# Designing a minibinder against quinolinate synthase

Target, quinolinate synthase: MTIQEKIQKLKKEKNAIILAHNYQLPEVQDIADFVGDSLELARISAQVKEEVIIFCGVHFMAETASILAPDKKVILPDLFAGCPLANTITPREVKELKEKYPNYAVVAYVNTSAEVKAESDYICTSANATFIVEKIPEEKVIFIPDRNLGYYVSKHTKKEIIIWNGFCPTHQRILPQDIIALKEKYKDAKVVVHPECRKEVLDLADKIASTSGIIKFVKEDNGKRYIIGTEVGLLHRLRKENPEKEFYLASPLAICPNMKKITLDKILTSLENLEPEVKVEESTREKAIKPIERMLSL

Starting minibinder: MPFKFSYALFAVRKRFSDEELEKLYLYLVDVEDDFLEEYPPPGVTKEQIKKFLDVFEEYVEETGDEEDAEILEELREVFR

This is the structural model for those sequences.
């Protein structure tokens, strides 16, 4: 019996669902019941019928699933699968920002801890950040924690935006010269990048979008060649869904080690033991669920 | 829990220029991930690491936070 067959058997026996982020290992994506971006996985987590969620992603995503599905066991197969971007701001710093700028709304990117979300007024993902900022009534915004997504949003609104200085190391390793070199080699290639990329990379893009937006753009576009400015895991899905198209990773260094910590062996062990669980302290959950549910209702 | 070294750096970020902060952040993430960096990596000096450790130690002494003290002890172990 293959490891995949063992996982499928235990999934049914334990009444579990497997959710995976687009950056997970190819074999993890292939065993998952759903593969998606942060927004898609949050929506699914809110509606899960199964008793157990095996969350193949990083810690803040599992926290969001636990907040939205408090009656479910949310398992992150490696508790040390984290996000350094999420750690660039603390709940104390959010409180300090609110004291310094009492007339500003705090819009927190989903790449934040549950405690930071609990202190925030609104939550967004890369898929809806501009929409959320435009939709809310406030004209003055503090955008946390990603400076590059914040820059991107600032270009699409007239609202006043103060931007935190955090960034994703994985997307920061994608350099404009990497893209320029690939464009010279593949002159007809379209440059498609995630908004967590540095602004110089965003300026070279033909399309800037969330991972779901990149998937949609590539599927609908008539081109044959694409330079992909995001984490390597997305290439698996792009190639699987578009076998006739060519995809070139913008940088060989665009690998998030945290997204690779979850393996089939860890998923199997987690199904066997129903551990390790991610839970959010109830007072934090009560505060954080409000802006999360608001985001999902839009 | 995850990436407590980058947390520690950002707790004291006002003690660093943006350039220093970016270099130390990338370095500390690579150390915590065991991601292909030799110590010290290009662009981060032993003096910058020492400054970070000294500054975070001062922060821990001022706040008295037990969790921050544990992070400091781990940082000392990694860099000594």

All structures and outcomes here are computed, not measured, and each effect comes from comparing predicted interfaces.

## Trial 1

What does L26M, in the binder's second helix, do to the starting design?

Result: Predicted affinity rises. The starting design has no reliably modelled placement, whereas Met26 settles against target Phe167, Pro169, Gln172 and Arg173. Its flexible, unbranched side chain may suit this surface better than leucine. This variant becomes the current lead.

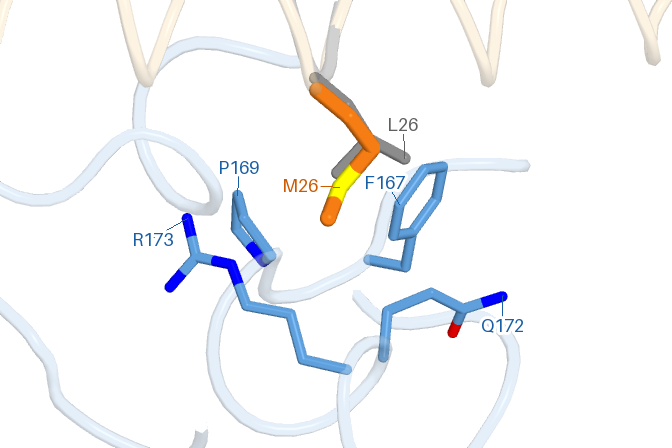
L26M beside target Phe167, Pro169, Gln172 and Arg173, with the old side chain gray, the new one orange and target residues blue. Here and below, any dashes link polar atoms that lie close in one sampled model; only those that persist from model to model count as bonds in the text.

## Trial 2

How does M26I fare together with the loop substitution F35I?

Result: The pair underperforms in silico and is dropped. Met26's contacts and those of Phe35 with target Arg173 and Pro257 give way to an uncertain placement of the binder. Isoleucine's shorter, branched shape could be a poor fit at either site.

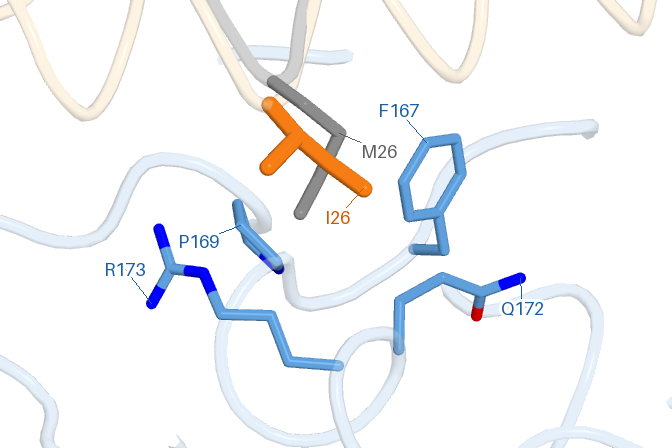
M26I with target Phe167, Pro169, Gln172 and Arg173.

## Trial 3

What follows from S6V in the first helix and D33N in the second?

Result: The design is predicted to bind much more tightly and becomes the current lead. Val6 rests against target Asn87, where serine had no consistent contact. Asn33 keeps aspartate's contact with target Pro257 and adds a hydrogen bond to Asn258, plausibly because its amide can donate one. Binder Lys14 also gains a salt bridge to target Glu96. Neither substitution can be credited alone.

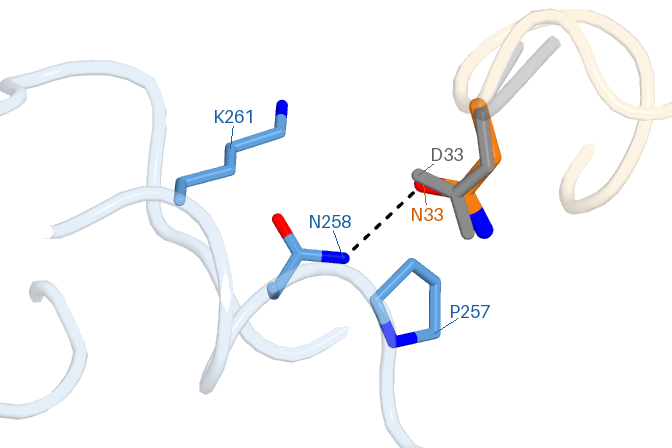
D33N with target Pro257, Asn258 and Lys261.

## Trial 4

What happens when F10H, in the first helix, accompanies Y25I, in the second?

Result: Predicted affinity falls steeply, so both are discarded. His10 stays against target Thr88 and adds a hydrogen bond to its backbone. Tyr25, however, had touched target Pro84, Thr88, Phe167 and Pro169 while hydrogen-bonding to the backbones of Leu85 and Phe167. Ile25 reaches only Phe167, making it the likelier cause.

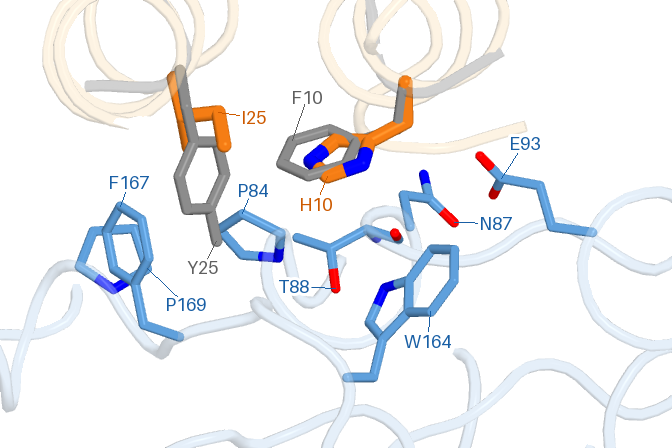
Y25I and F10H with target Pro84, Asn87, Thr88, Glu93, Trp164, Phe167 and Pro169.

## Trial 5

How do R13K in the first helix and E22K in the second affect the design?

Result: They are predicted to diminish binding and are not kept. Lys13 preserves arginine's contact with target Trp164 and adds a hydrogen bond to Asn165. Lys22 still touches target Phe167 but puts a positive charge near Arg147, where glutamate formed a salt bridge. Repulsion probably contributes, as may the loss of binder Lys14's salt bridge.

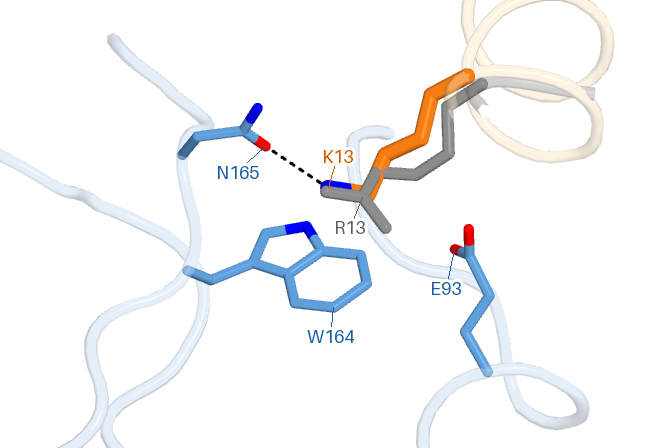
R13K with target Glu93, Trp164 and Asn165.

## Trial 6

What comes of combining F3Y, near the binder's N-terminus, with Y25I?

Result: The variant is predicted to bind far more weakly and is set aside. Tyr3 retains phenylalanine's contacts with target Gly82, Cys83, Pro84 and Asn258, and gains a hydrogen bond to Asn258. Ile25 again touches only target Phe167. The repeated pattern points to the loss of Tyr25, leaving the value of F3Y unresolved.

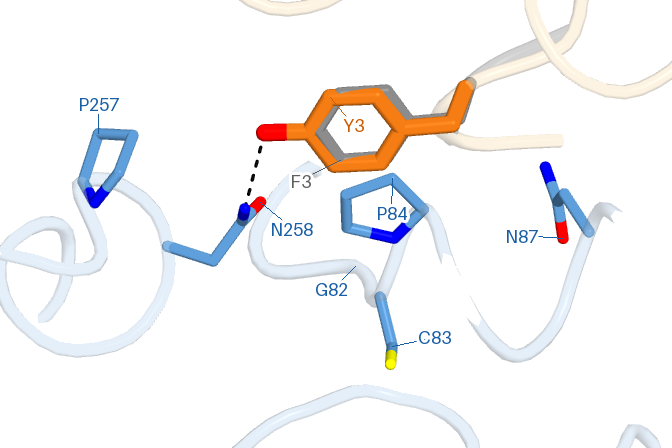
F3Y with target Gly82, Cys83, Pro84, Asn87, Pro257 and Asn258.

## Trial 7

What is the effect of E22D and V29L, both in the second helix?

Result: The pair underperforms badly in silico and is dropped. Asp22 keeps the salt bridge to target Arg147, and Leu29, like valine, touches target Pro84 and Pro169. These local contacts do not explain the decline. Binder Pro2 and Tyr7 lose contacts farther away, so altered side-chain lengths may shift the binder's seating.

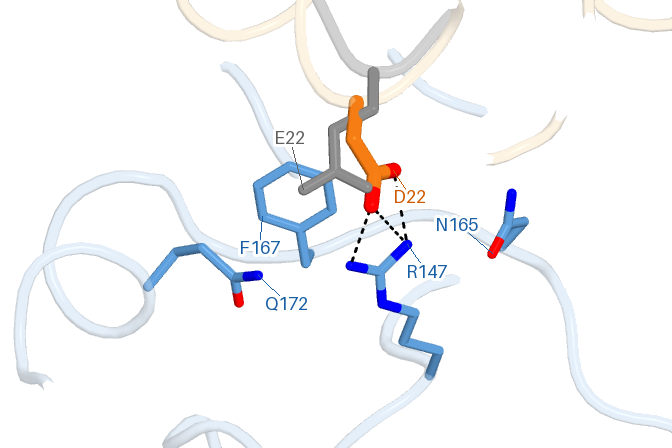
E22D with target Arg147, Asn165, Phe167 and Gln172.

## Trial 8

How does the design respond to Y25F alone?

Result: Predicted affinity falls, and Tyr25 stays. Phenylalanine touches the same target residues but cannot hydrogen-bond to the backbones of Leu85 and Phe167. Since only the hydroxyl is removed, those bonds appear to add something beyond the ring's packing.

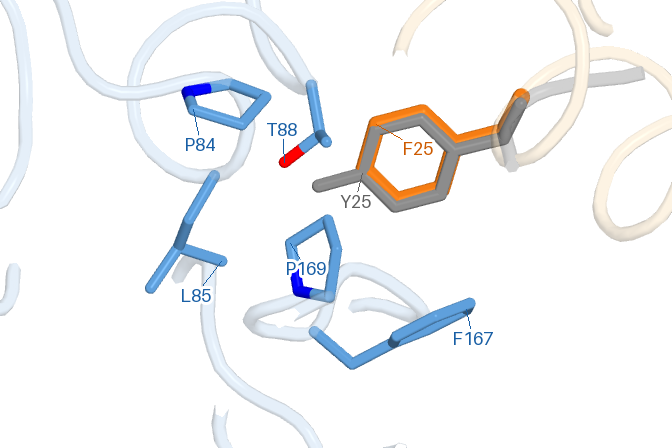
Y25F with target Pro84, Leu85, Thr88, Phe167 and Pro169.

## Trial 9

What do N33H and the nearby loop substitution F35V bring?

Result: Modelled binding weakens, and neither is kept. His33 matches asparagine's contact with target Pro257 and its hydrogen bond to Asn258. Val35 loses phenylalanine's hold on Pro257, suggesting that it is too short, though histidine could share the blame.

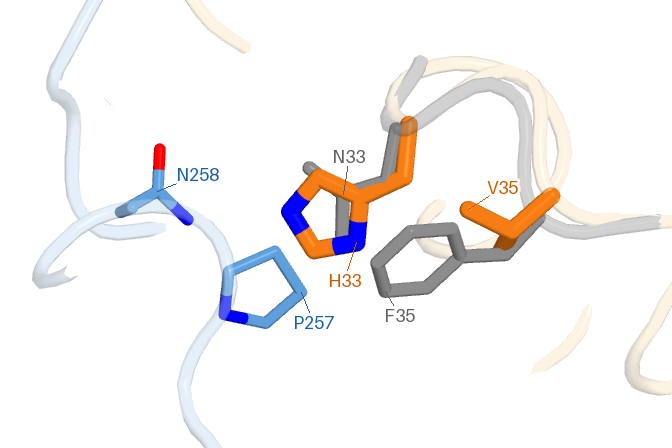
N33H and F35V with target Pro257 and Asn258.

## Trial 10

What happens with V6N and Y25M together?

Result: Predicted affinity drops sharply, and the current lead stands. The binder no longer has a dependable placement. Asparagine makes the site facing target Asn87 polar, while methionine lacks both Tyr25's ring and its hydroxyl. Either change could matter.

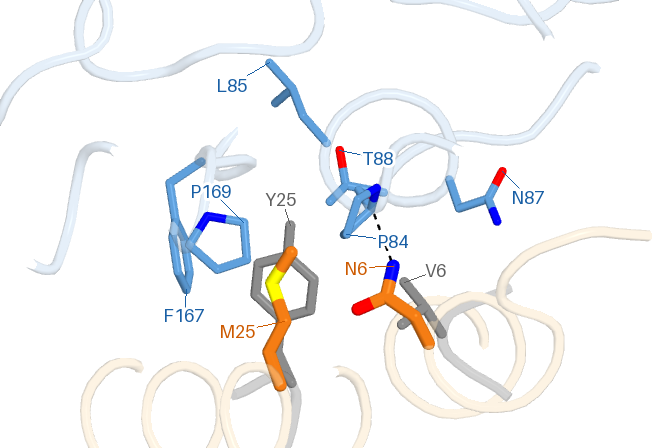
Y25M and V6N with target Pro84, Leu85, Asn87, Thr88, Phe167 and Pro169.

## Trial 11

How does F35L fare alongside V78A, in the fourth helix?

Result: The pair outperforms in silico and becomes the current lead. Leu35 touches target Pro257 as phenylalanine did, so that contact does not require an aromatic ring. Position 78 has no lasting target contact before or after. The contacts leave the gain unexplained.

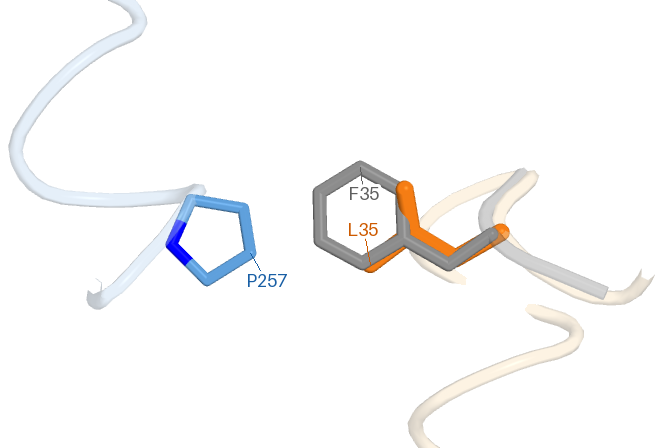
F35L with target Pro257.

## Trial 12

What does V29I do on its own?

Result: The design is predicted to bind more weakly, so Val29 remains. Isoleucine still meets target Pro84 and Pro169, but binder Tyr25 loses contact with Pro169 and binder Asn33 with Pro257. The extra carbon may prop the helix away from the target, which would also fit the leucine variant in trial 7.

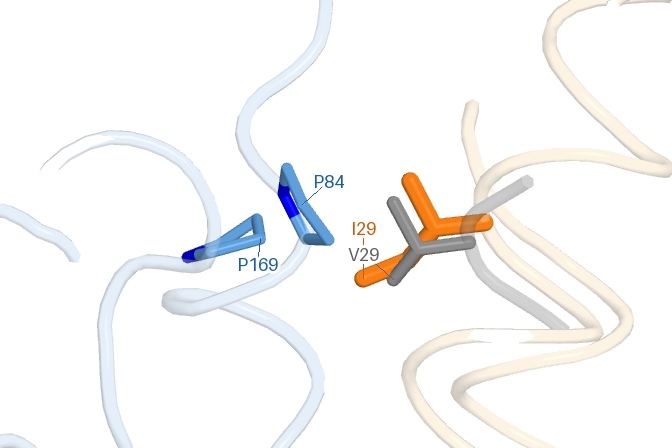
V29I with target Pro84 and Pro169.

## Trial 13

What follows from Y7R, in the first helix?

Result: It is predicted to boost binding and joins the current lead. Arg7 keeps tyrosine's contact with target Thr90 but gives up Asn87, and forms no salt bridge. Binder Phe3, Val6 and Phe10 gain contacts with target Asn87, Thr88 and Trp164, respectively, while binder Pro2 loses some. The benefit may therefore come from a resettling of this end of the binder.

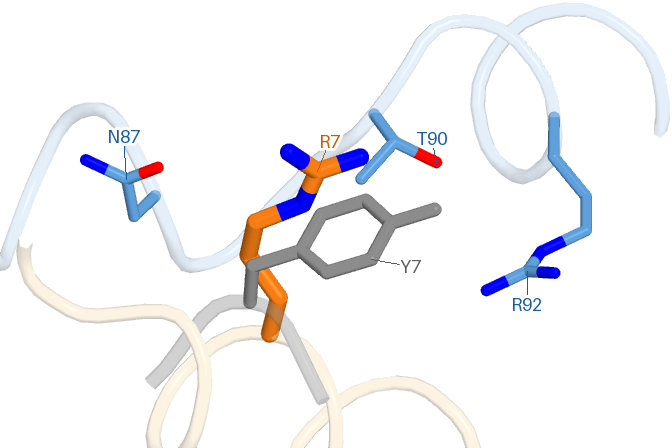
Y7R with target Asn87, Thr90 and Arg92.

## Trial 14

What is the effect of pairing F10Y with Y25F?

Result: Predicted affinity is essentially unchanged, and the current lead is retained. Tyr10 keeps phenylalanine's contacts with target Thr88, Trp164 and Gly166 and adds a hydrogen bond to the backbone of Asn165. Phe25 again forfeits tyrosine's backbone hydrogen bonds. Gain and loss may cancel, although F10Y is not tested alone.

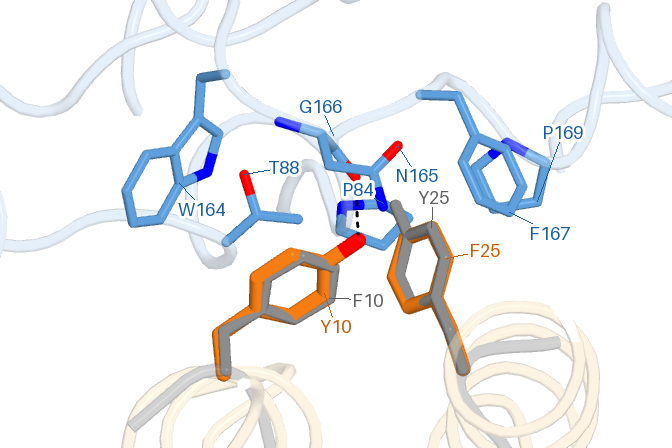
Y25F and F10Y with target Pro84, Thr88, Trp164, Asn165, Gly166, Phe167 and Pro169.

## What this target wants from a binder

The best design comes from trial 13 and carries S6V, Y7R, L26M, D33N, F35L and V78A. It far outperforms the start in silico and has a confidently modelled interface.

Final sequence: MPFKFVRALFAVRKRFSDEELEKLYMYLVDVENDLLEEYPPPGVTKEQIKKFLDVFEEYVEETGDEEDAEILEELREAFR

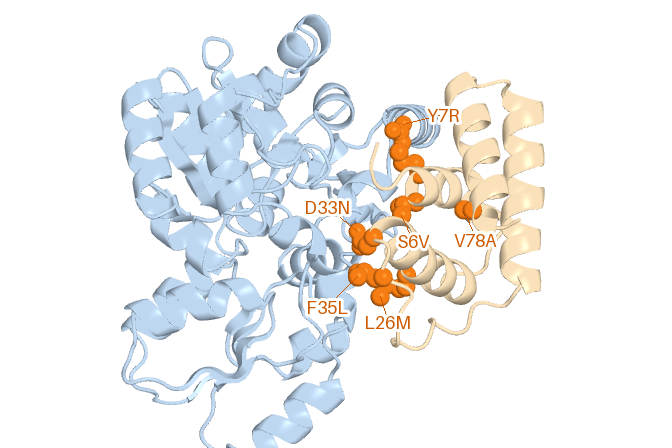
The final complex, with the target pale blue, the binder pale orange and side chains that differ from the start as orange spheres.

The predictions favor a second helix that covers target Pro84, Phe167 and Pro169. There, the binder is best served by tyrosine at 25 for packing and backbone hydrogen bonds, flexible methionine at 26 and compact valine at 29. On either side, they favor glutamate at 22 facing target Arg147, asparagine at 33 bonding to Asn258 and leucine at 35 reaching Pro257, though these are only tested in pairs.

Toward the N-terminus, the favored design has aromatic rings at 3 and 10, valine at 6 and arginine at 7, spanning target Gly82 to Thr90 and Trp164. Binder Asp30 and Asp68 form modelled salt bridges with target Arg173 and Arg92, but neither position is varied.

The predictions argue against replacing Tyr25 or enlarging Val29 and, less directly, against a positive charge at 22 or valine or isoleucine at 35. An added hydrogen bond does not ensure better predicted binding when core contacts are lost with it.